# Fitting a helical minibinder to a fibroblast growth factor

This site on a fibroblast growth factor poses a problem of mixed chemistry. Aromatic rings and prolines lie among acidic and basic side chains and exposed backbone groups. A binder has to cover the greasy surfaces while finding partners for the polar groups it shields from water.

Target sequence: MGWKLMSNPILSQLPVAAQPKEAAVQSGAGDYLLGIKRLRRLYCNVGIGFHLQVLPDGRIGGVHADTSDSLLELSPVERGVVSIFGVASRFFVAMSSKGKLYGSPFFTEECKFKEILLPNNYNAYECYRYPGMFIALSKNGKTKKGSRVSPTMKVTHFLPRL

Starting binder, 78 residues: SREEREREIRELARELDREVAERMRRLAYIARMVARNFREQGGLSPEQRETFAERMRETAQNAREIREARNQILAALQ

Predicted complex (target, then binder):
């Protein structure tokens, strides 16, 4: 299936999801619509500007620089729904029933996020398992509980960048 | 100088100790996530069990490799 295609030199170590046998097709804006895996940093323009990062100890946070832990693989799970995988840490971004972001070593239903394109061309990421909760970073680069935010707030707005 | 080189080697050894400690925290975290999954989702599927085992093996092996490198550089001071 097209959304199982991946381009990731690290994937030779730990295939968590079905690992593709061919290189991912990459074409910028078009890959989102084709259901292709995308390597992106998710930029939130709050505070000094932070990229979502997934740390090897399971913490989720924000970082200003282009670190290895802020390089994410967005993979389609179904139409409009993605998983978000930290390429270096090998953890999925996940959200608990209480809205806490955490890194999961394996794929679960809590790792699924609706990817919602907003009018300002940013995306919001809504927890699929617990609707109404969103990925968010504060102006200090820390995560905010997904139950305490809404898609009208800038803290939930992420720009997928290269 | 010999003293500067020995100081640099000891400093590198301390950095390697911190890298080992980081791998140990990662192992503990992965184990906690398995326990959480049992409580909240009824356990692990066979695929998830395999992934857990792989993550644990890889991290433990990496920690052993770092620890061995740390021991080798300190042994060279003798």
């Amino acid at each position: 299936m097209g959304w199982k295609l991946m381009s990731n030199p690290i994937l030779s170590q730990l295939p968590v999801a079905a690992q593709p046998k061919e290189a991912a097709v990459q074409s910028g804006a078009g890959d989102y619509l084709l259901g292709i895996k995308r390597l992106r940093r998710l930029y939130c323009n709050v505070g000094i500007g932070f990229h979502l990062q997934v740390l090897p100890d399971g913490r989720i946070g924000g970082v200003h620089a282009d670190t290895s832990d802020s390089l994410l693989e967005l993979s389609p799970v179904e139409r409009g729904v993605v998983s978000i995988f930290g390429v270096a840490s090998r953890f999925f971004v996940a959200m608990s029933s209480k809205g806490k972001l955490y890194g999961s070593p394996f794929f679960t239903e809590e790792c699924k996020f609706k990817e919602i394109l907003l009018p300002n061309n940013y995306n919001a990421y809504e927890c699929y398992r617990y609707p109404g909760m969103f990925i968010a970073l504060s102006k200090n680069g820390k995560t905010k509980k997904g139950s305490r935010v809404s898609p009208t707030m800038k803290v939930t707005h992420f720009l997928p960048r290269l | 100088s010999r003293e500067e080189r020995e100081r640099e080697i000891r400093e590198l050894a301390r950095e390697l100790d911190r890298e080992v400690a980081e791998r140990m925290r990662r192992l503990a975290y992965i184990a906690r996530m398995v326990a959480r999954n049992f409580r909240e989702q009824g356990g692990l599927s066979p695929e998830q069990r395999e992934t857990f085992a792989e993550r644990m093996r890889e991290t433990a092996q990496n920690a052993r490799e770092i620890r061995e490198a740390r021991n080798q550089i300190l042994a060279a001071l003798q």

Every structure and outcome here is a computed prediction, and none is an experimental measurement. Each round applies one or two mutations to the best design so far, and they are carried forward only if the prediction improves.

## Round 1: R55->Y

The binder's R55, on its second helix, lies against the target's R90, although both are positive. What would you expect from R55->Y?

Expect much weaker binding, according to the prediction. The variant has no reliable bound position and is dropped. Removing a like charge sounds helpful, but arginines can stack on each other, and a rigid ring may not reproduce that fit.

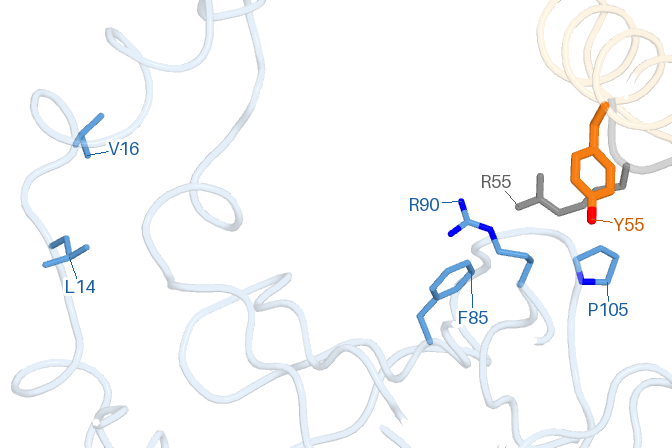
R55->Y near the target's F85, R90 and P105, with the old side chain gray, the new one orange and target residues blue. The close-ups each come from a single predicted structure, whose polar contacts are dashed; a bond that most other predictions lack is treated as absent in the text.

## Round 2: Y29->L/E58->T

On the binder's first helix, Y29 rests against the target's D57, G58, F91 and G103 and hydrogen-bonds to the G103 backbone. The binder's E58, on the second helix, has no lasting contact. Suppose Y29->L/E58->T were present. Would this be a poorer binder?

Yes, a far poorer one is predicted, with no dependable placement on the target. Leucine lacks both a ring and a polar group, which could matter, but either mutation may be responsible.

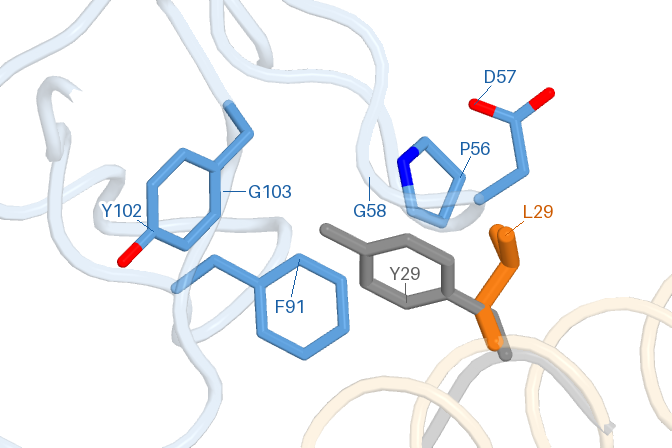
Y29->L, overlaid on the earlier pose, near the target's D57, G58, F91 and G103.

## Round 3: E54->D/E58->I

Neither of these glutamates on the binder's second helix touches the target consistently. Relative to the best design so far, is E54->D/E58->I tighter or looser?

Much looser, as modelled. The new side chains also lack steady contacts, but the binder shifts, bringing its I9 and I73 onto the target's I10 and its L12 onto the target's L11. These contacts do not explain the loss.

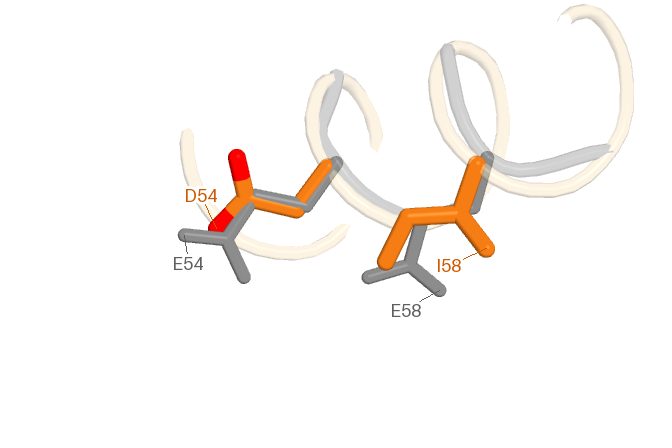
E54->D/E58->I, with the old binder laid onto the new pose and no target residue close enough to draw.

## Round 4: R26->K/R55->Q

The binder's R26, on the first helix, hydrogen-bonds to the backbone of the target's P56 and S89 and leans on F91. The binder's R55 meets the target's R90. Is the interaction likely to be reinforced by R26->K/R55->Q?

No, it is predicted to be undermined. K26 keeps S89 and F91 but misses P56, while Q55 bonds to the R90 backbone. The binder moves: its E22 reaches the target's P56 and its F52 reaches F106, but its R36 loses the bonds to Y102 and E110, and its N37 leaves F106. Lysine may bridge backbone groups less well than arginine's broad tip, though the two mutations cannot be separated.

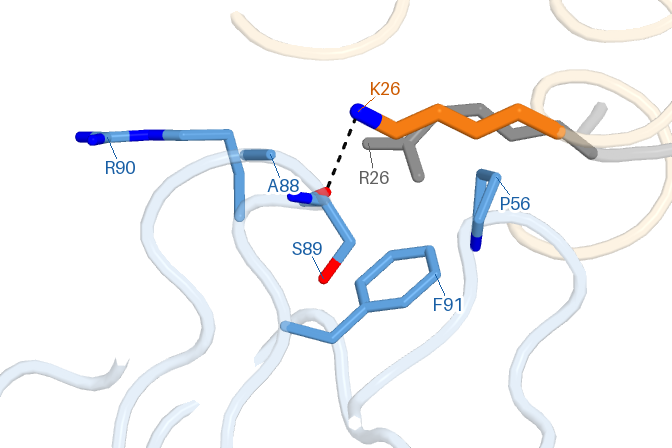
R26->K near the target's P56, S89 and F91.

## Round 5: M33->W/R36->Y

Along the binder's first helix, M33 covers the target's Y102 and P105. The binder's R36 packs against and hydrogen-bonds to Y102 and forms a salt bridge with the target's E110. What should M33->W/R36->Y do?

Expect a steep fall in computed binding, with no trustworthy complex. Tryptophan may be too bulky for the space a flexible methionine fills, and tyrosine cannot supply the salt bridge.

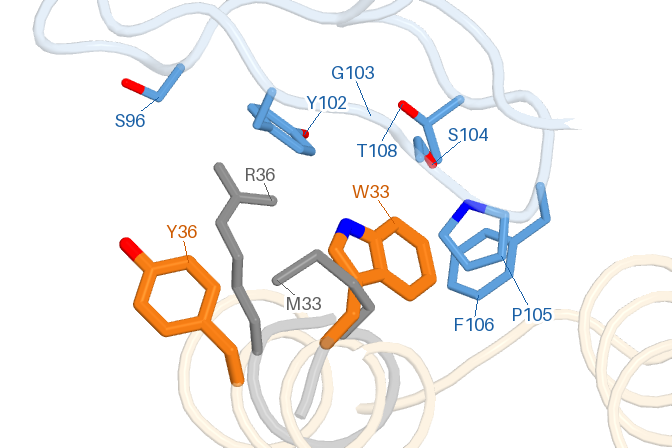
M33->W/R36->Y, overlaid on the earlier pose, near the target's Y102, P105 and F106.

## Round 6: R26->L/R36->I

The binder's R26 bonds to the target's backbone at P56 and S89, while its R36 engages Y102 and E110. Suppose R26->L/R36->I were present. Would binding suffer?

Yes, severely, in the prediction, which cannot place the binder with confidence. Hydrocarbon side chains can make none of those polar bonds, a plausible cost at either position.

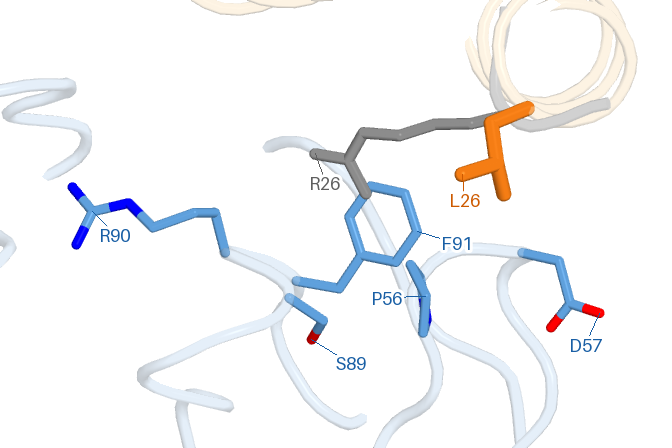
R26->L, overlaid on the earlier pose, near the target's P56, S89 and F91.

## Round 7: R36->N/R55->H

The binder's R36 reaches the target's Y102 and E110, and its R55 lies along R90. Is the R36->N/R55->H variant tighter or looser than the best design so far?

Far looser, by computation, and its position is uncertain. Both replacements are polar, but they are shorter and largely uncharged, so polarity without reach or charge may be insufficient.

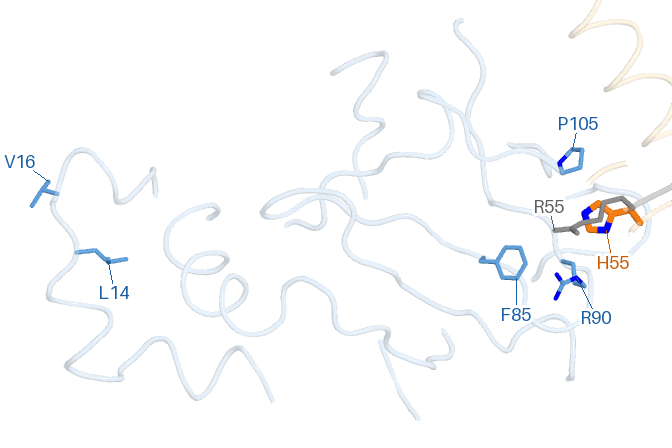
R55->H near the target's F85, R90 and P105.

## Round 8: R36->Y/R55->E

The binder's R36 faces an opposite charge in the target's E110, while its R55 faces a like charge in R90. Is R36->Y/R55->E likely to reinforce the interaction?

No, the model has it badly undermined, with no credible bound arrangement. Glutamate could in principle pair with R90, but the salt bridge at position 36 is given up at the same time, so this round cannot judge that pairing alone.

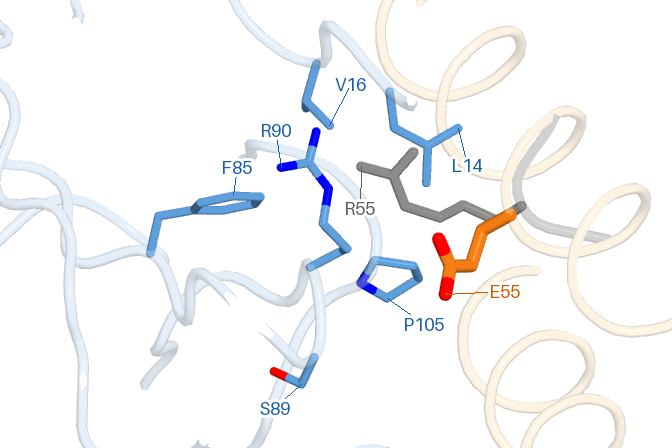
R55->E, overlaid on the earlier pose, near the target's S89, R90 and P105.

## Round 9: Y29->F/E47->S

The binder's Y29 both packs on the target and bonds to its G103 backbone. The binder's E47, on the second helix, makes no steady contact. What would you expect from Y29->F/E47->S?

Expect much weaker predicted binding and no settled placement. Phenylalanine keeps the ring and removes only the hydroxyl, which hints that the hydrogen bond matters, although E47->S may contribute.

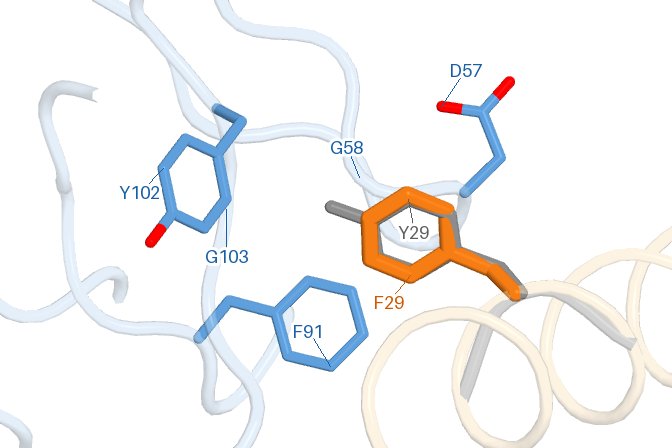
Y29->F, overlaid on the earlier pose, near the target's G58, F91 and G103.

## Round 10: Y29->Q/R55->H

The binder's Y29 sits between the target's G58, F91 and G103, and its R55 touches R90. Suppose Y29->Q/R55->H were present. Would this make a poorer binder?

Yes, a much poorer one in the model, without a reliable complex. Glutamine can donate a hydrogen bond but has no ring to pack. The simultaneous loss of R55 is also a suspect.

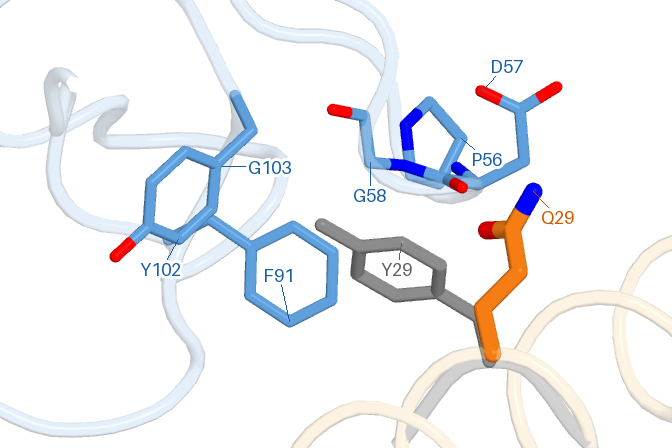
Y29->Q, overlaid on the earlier pose, near the target's G58, F91 and G103.

## Round 11: E58->K

The binder's E58 has no persistent partner on the target. With E58->K alone, is binding tighter or looser?

Much looser, the prediction says, and the binder finds no convincing position. Direct contacts offer no explanation. All three variants that remove E58 fare badly, so its negative charge may help indirectly, perhaps by offsetting the binder's R55 and the target's R90.

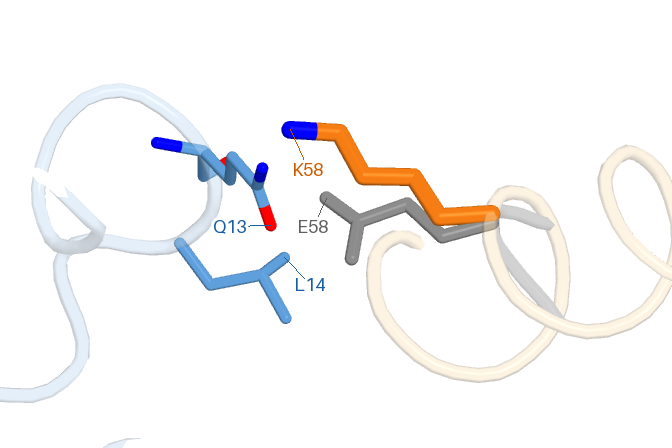
E58->K, overlaid on the earlier pose, near the target's Q13 and L14.

## Round 12: E22->D/E54->D

The binder's E22, on the first helix, and E54, on the second, both lack steady target contacts. Is the interaction likely to be reinforced by E22->D/E54->D?

No, it is predicted to stay about as it is. The shorter acids keep their charge and gain no partners. This tolerance suggests that E58->I was the more harmful mutation in round 3. The starting sequence remains the best design so far.

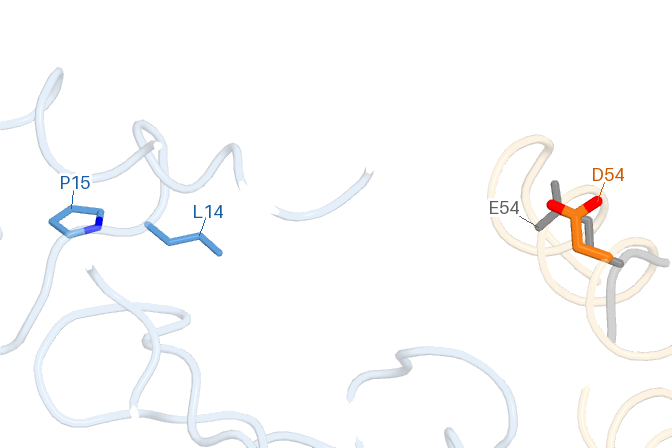
E54->D near the target's L14 and P15.

## Round 13: E22->L

The binder's E22, a helical turn before R26, holds nothing on the target consistently. What would you expect from E22->L?

Expect stronger binding, as computed; this becomes the best design so far. L22 packs against the target's P56 and D57. The binder shifts, so its R25 forms a salt bridge with D57, while also nearing the target's positive R59, and its V34 meets F106. Its I30 leaves the target's P105, and its Q48 loses a bond to the F107 backbone.

Leucine probably helps by covering the proline and removing a negative charge near D57. Aspartate, in the previous round, does neither.

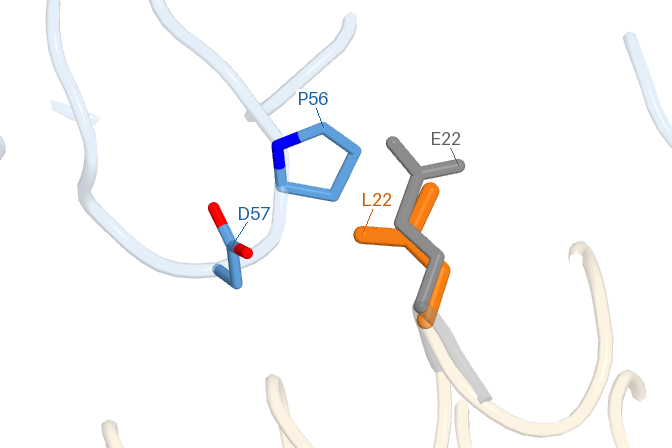
E22->L near the target's P56 and D57, with the old binder laid onto the new pose.

## Round 14: Y29->A

With L22 in place, the binder's Y29 still contacts the target's D57, G58, F91 and G103. Suppose Y29->A were present. Would the design bind more poorly?

Yes, far more poorly in the prediction, with no dependable bound structure. A methyl group supplies neither the ring's packing nor a side-chain hydrogen bond, and this single mutation shows how much the model relies on the position.

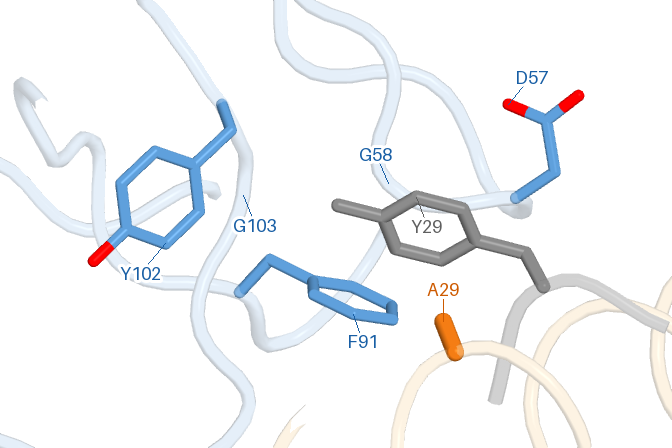
Y29->A near the target's G58, F91 and G103.

## Round 15: L12->A/R55->E

In the best design so far, the binder's L12, on the first helix, touches the target's W3. The binder's R55 lies against R90 and now bonds to its backbone. Is L12->A/R55->E tighter or looser?

Looser, as modelled. E55 does form a salt bridge with the target's R90, but the backbone bond disappears, as does a salt bridge that the binder's E58 has been making with R90. In the shifted complex, A12 touches the target's I10 and L11, the binder's F52 meets P105 and F106, and its Q48 leaves F106. The new charge pair may merely replace an existing one, and L12->A could carry its own cost.

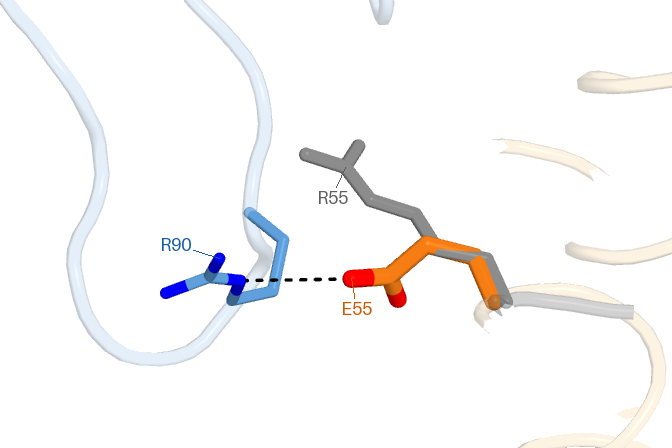
R55->E beside the target's R90, with the old binder laid onto the new pose.

## Round 16: Y29->L

The binder's Y29 retains its packing around the target's F91 and its bond to the G103 backbone. Is Y29->L, on its own, likely to reinforce the interaction?

No, it is predicted to be greatly undermined, leaving the binder's position unresolved. With E58 intact this time, the loss belongs to leucine. Hydrophobic bulk alone appears inadequate here.

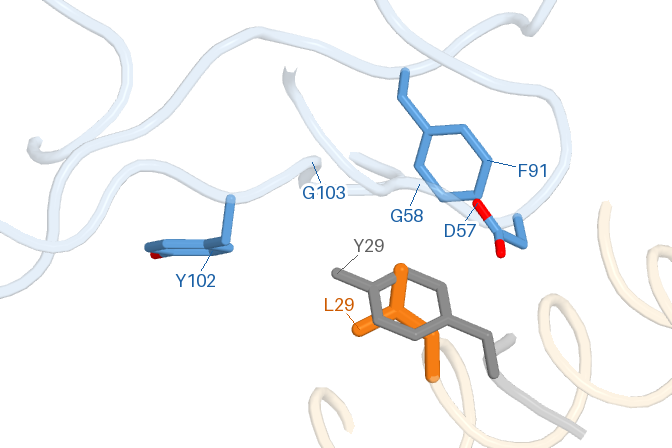
Y29->L near the target's D57, G58, F91 and G103.

## Round 17: Y29->H/N37->H

The binder's Y29 contacts the target's D57, G58, F91 and G103. The binder's N37, further along the first helix, no longer has a steady partner. What would you expect from Y29->H/N37->H?

Expect stronger predicted binding, and both mutations join L22 in the best design so far. H29 packs against D57, G58 and F91 and keeps the G103 backbone bond, while H37 rests on the target's F106. Like tyrosine, and unlike the other replacements at position 29, histidine combines a flat ring with a hydrogen-bond donor. That may explain why it is accepted, but the gain could come from either histidine.

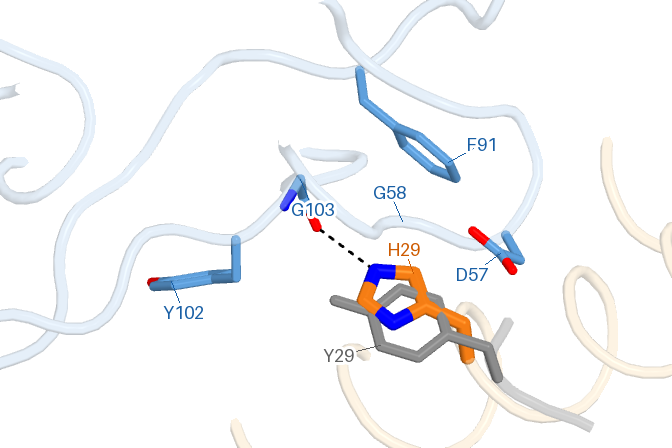
Y29->H near the target's D57, G58, F91 and G103.

## Round 18: E19->S/R36->K

The binder's E19, on the first helix, has no steady contact, while its R36 bonds to the target's Y102 and pairs with E110. Suppose E19->S/R36->K were present. Would this become a poorer binder?

No, a better one is predicted, and both mutations are kept. K36 preserves both interactions, S19 gains no partner, and the binder's E40 comes near the like-charged E110 of the target. Lysine is the only replacement tried at position 36 that stays long and positive, which probably makes it acceptable. The contacts do not explain the improvement or show which mutation provides it.

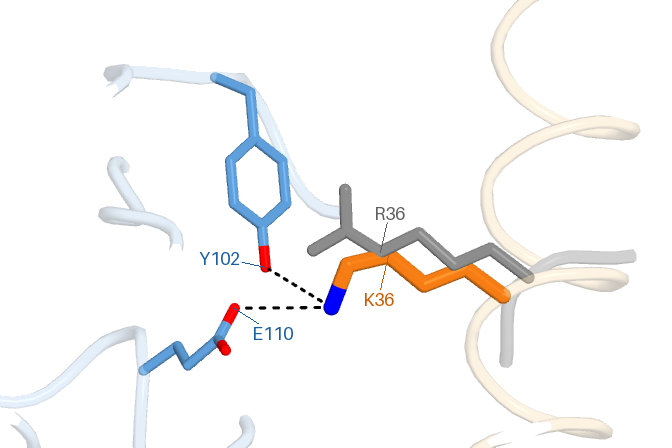
R36->K near the target's Y102 and E110.

## What this target wants

The best design overall carries E19->S/E22->L/Y29->H/R36->K/N37->H. It is predicted to bind far better than the start, with a confidently modelled interface.

Final binder: SREEREREIRELARELDRSVALRMRRLAHIARMVAKHFREQGGLSPEQRETFAERMRETAQNAREIREARNQILAALQ

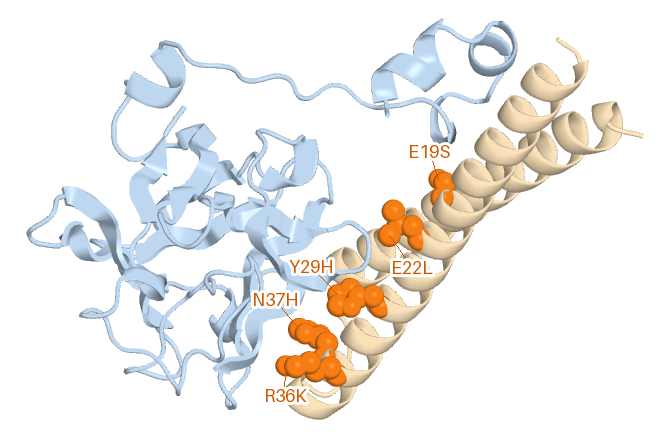
The whole final complex, with the target pale blue, the binder pale orange and side chains that differ from the start as orange spheres.

The predictions favor a first helix that mixes packing with well-placed polar groups. Binder position 22 suits a hydrophobic side chain against the target's P56 and D57, the only gain traced to a single mutation. Position 29 appears to need a ring that can also hydrogen-bond to the target's G103 backbone. Arginine at 26 spans the backbone of P56 and S89, and a long positive side chain at 36 serves Y102 and E110, though both positions are varied only in combination.

The binder's I30 and M33 cover the target's F91, Y102 and P105, while its V34, H37, L44, Q48 and T51 surround F106. On the second helix, the predictions favor keeping R55 and E58 near the target's R90.

They argue against purely nonpolar side chains at binder positions 26, 29 and 36, and possibly against a bulky ring at 33. They also caution against replacing R55 just because it faces a like charge, or E58 just because it shows no direct contact.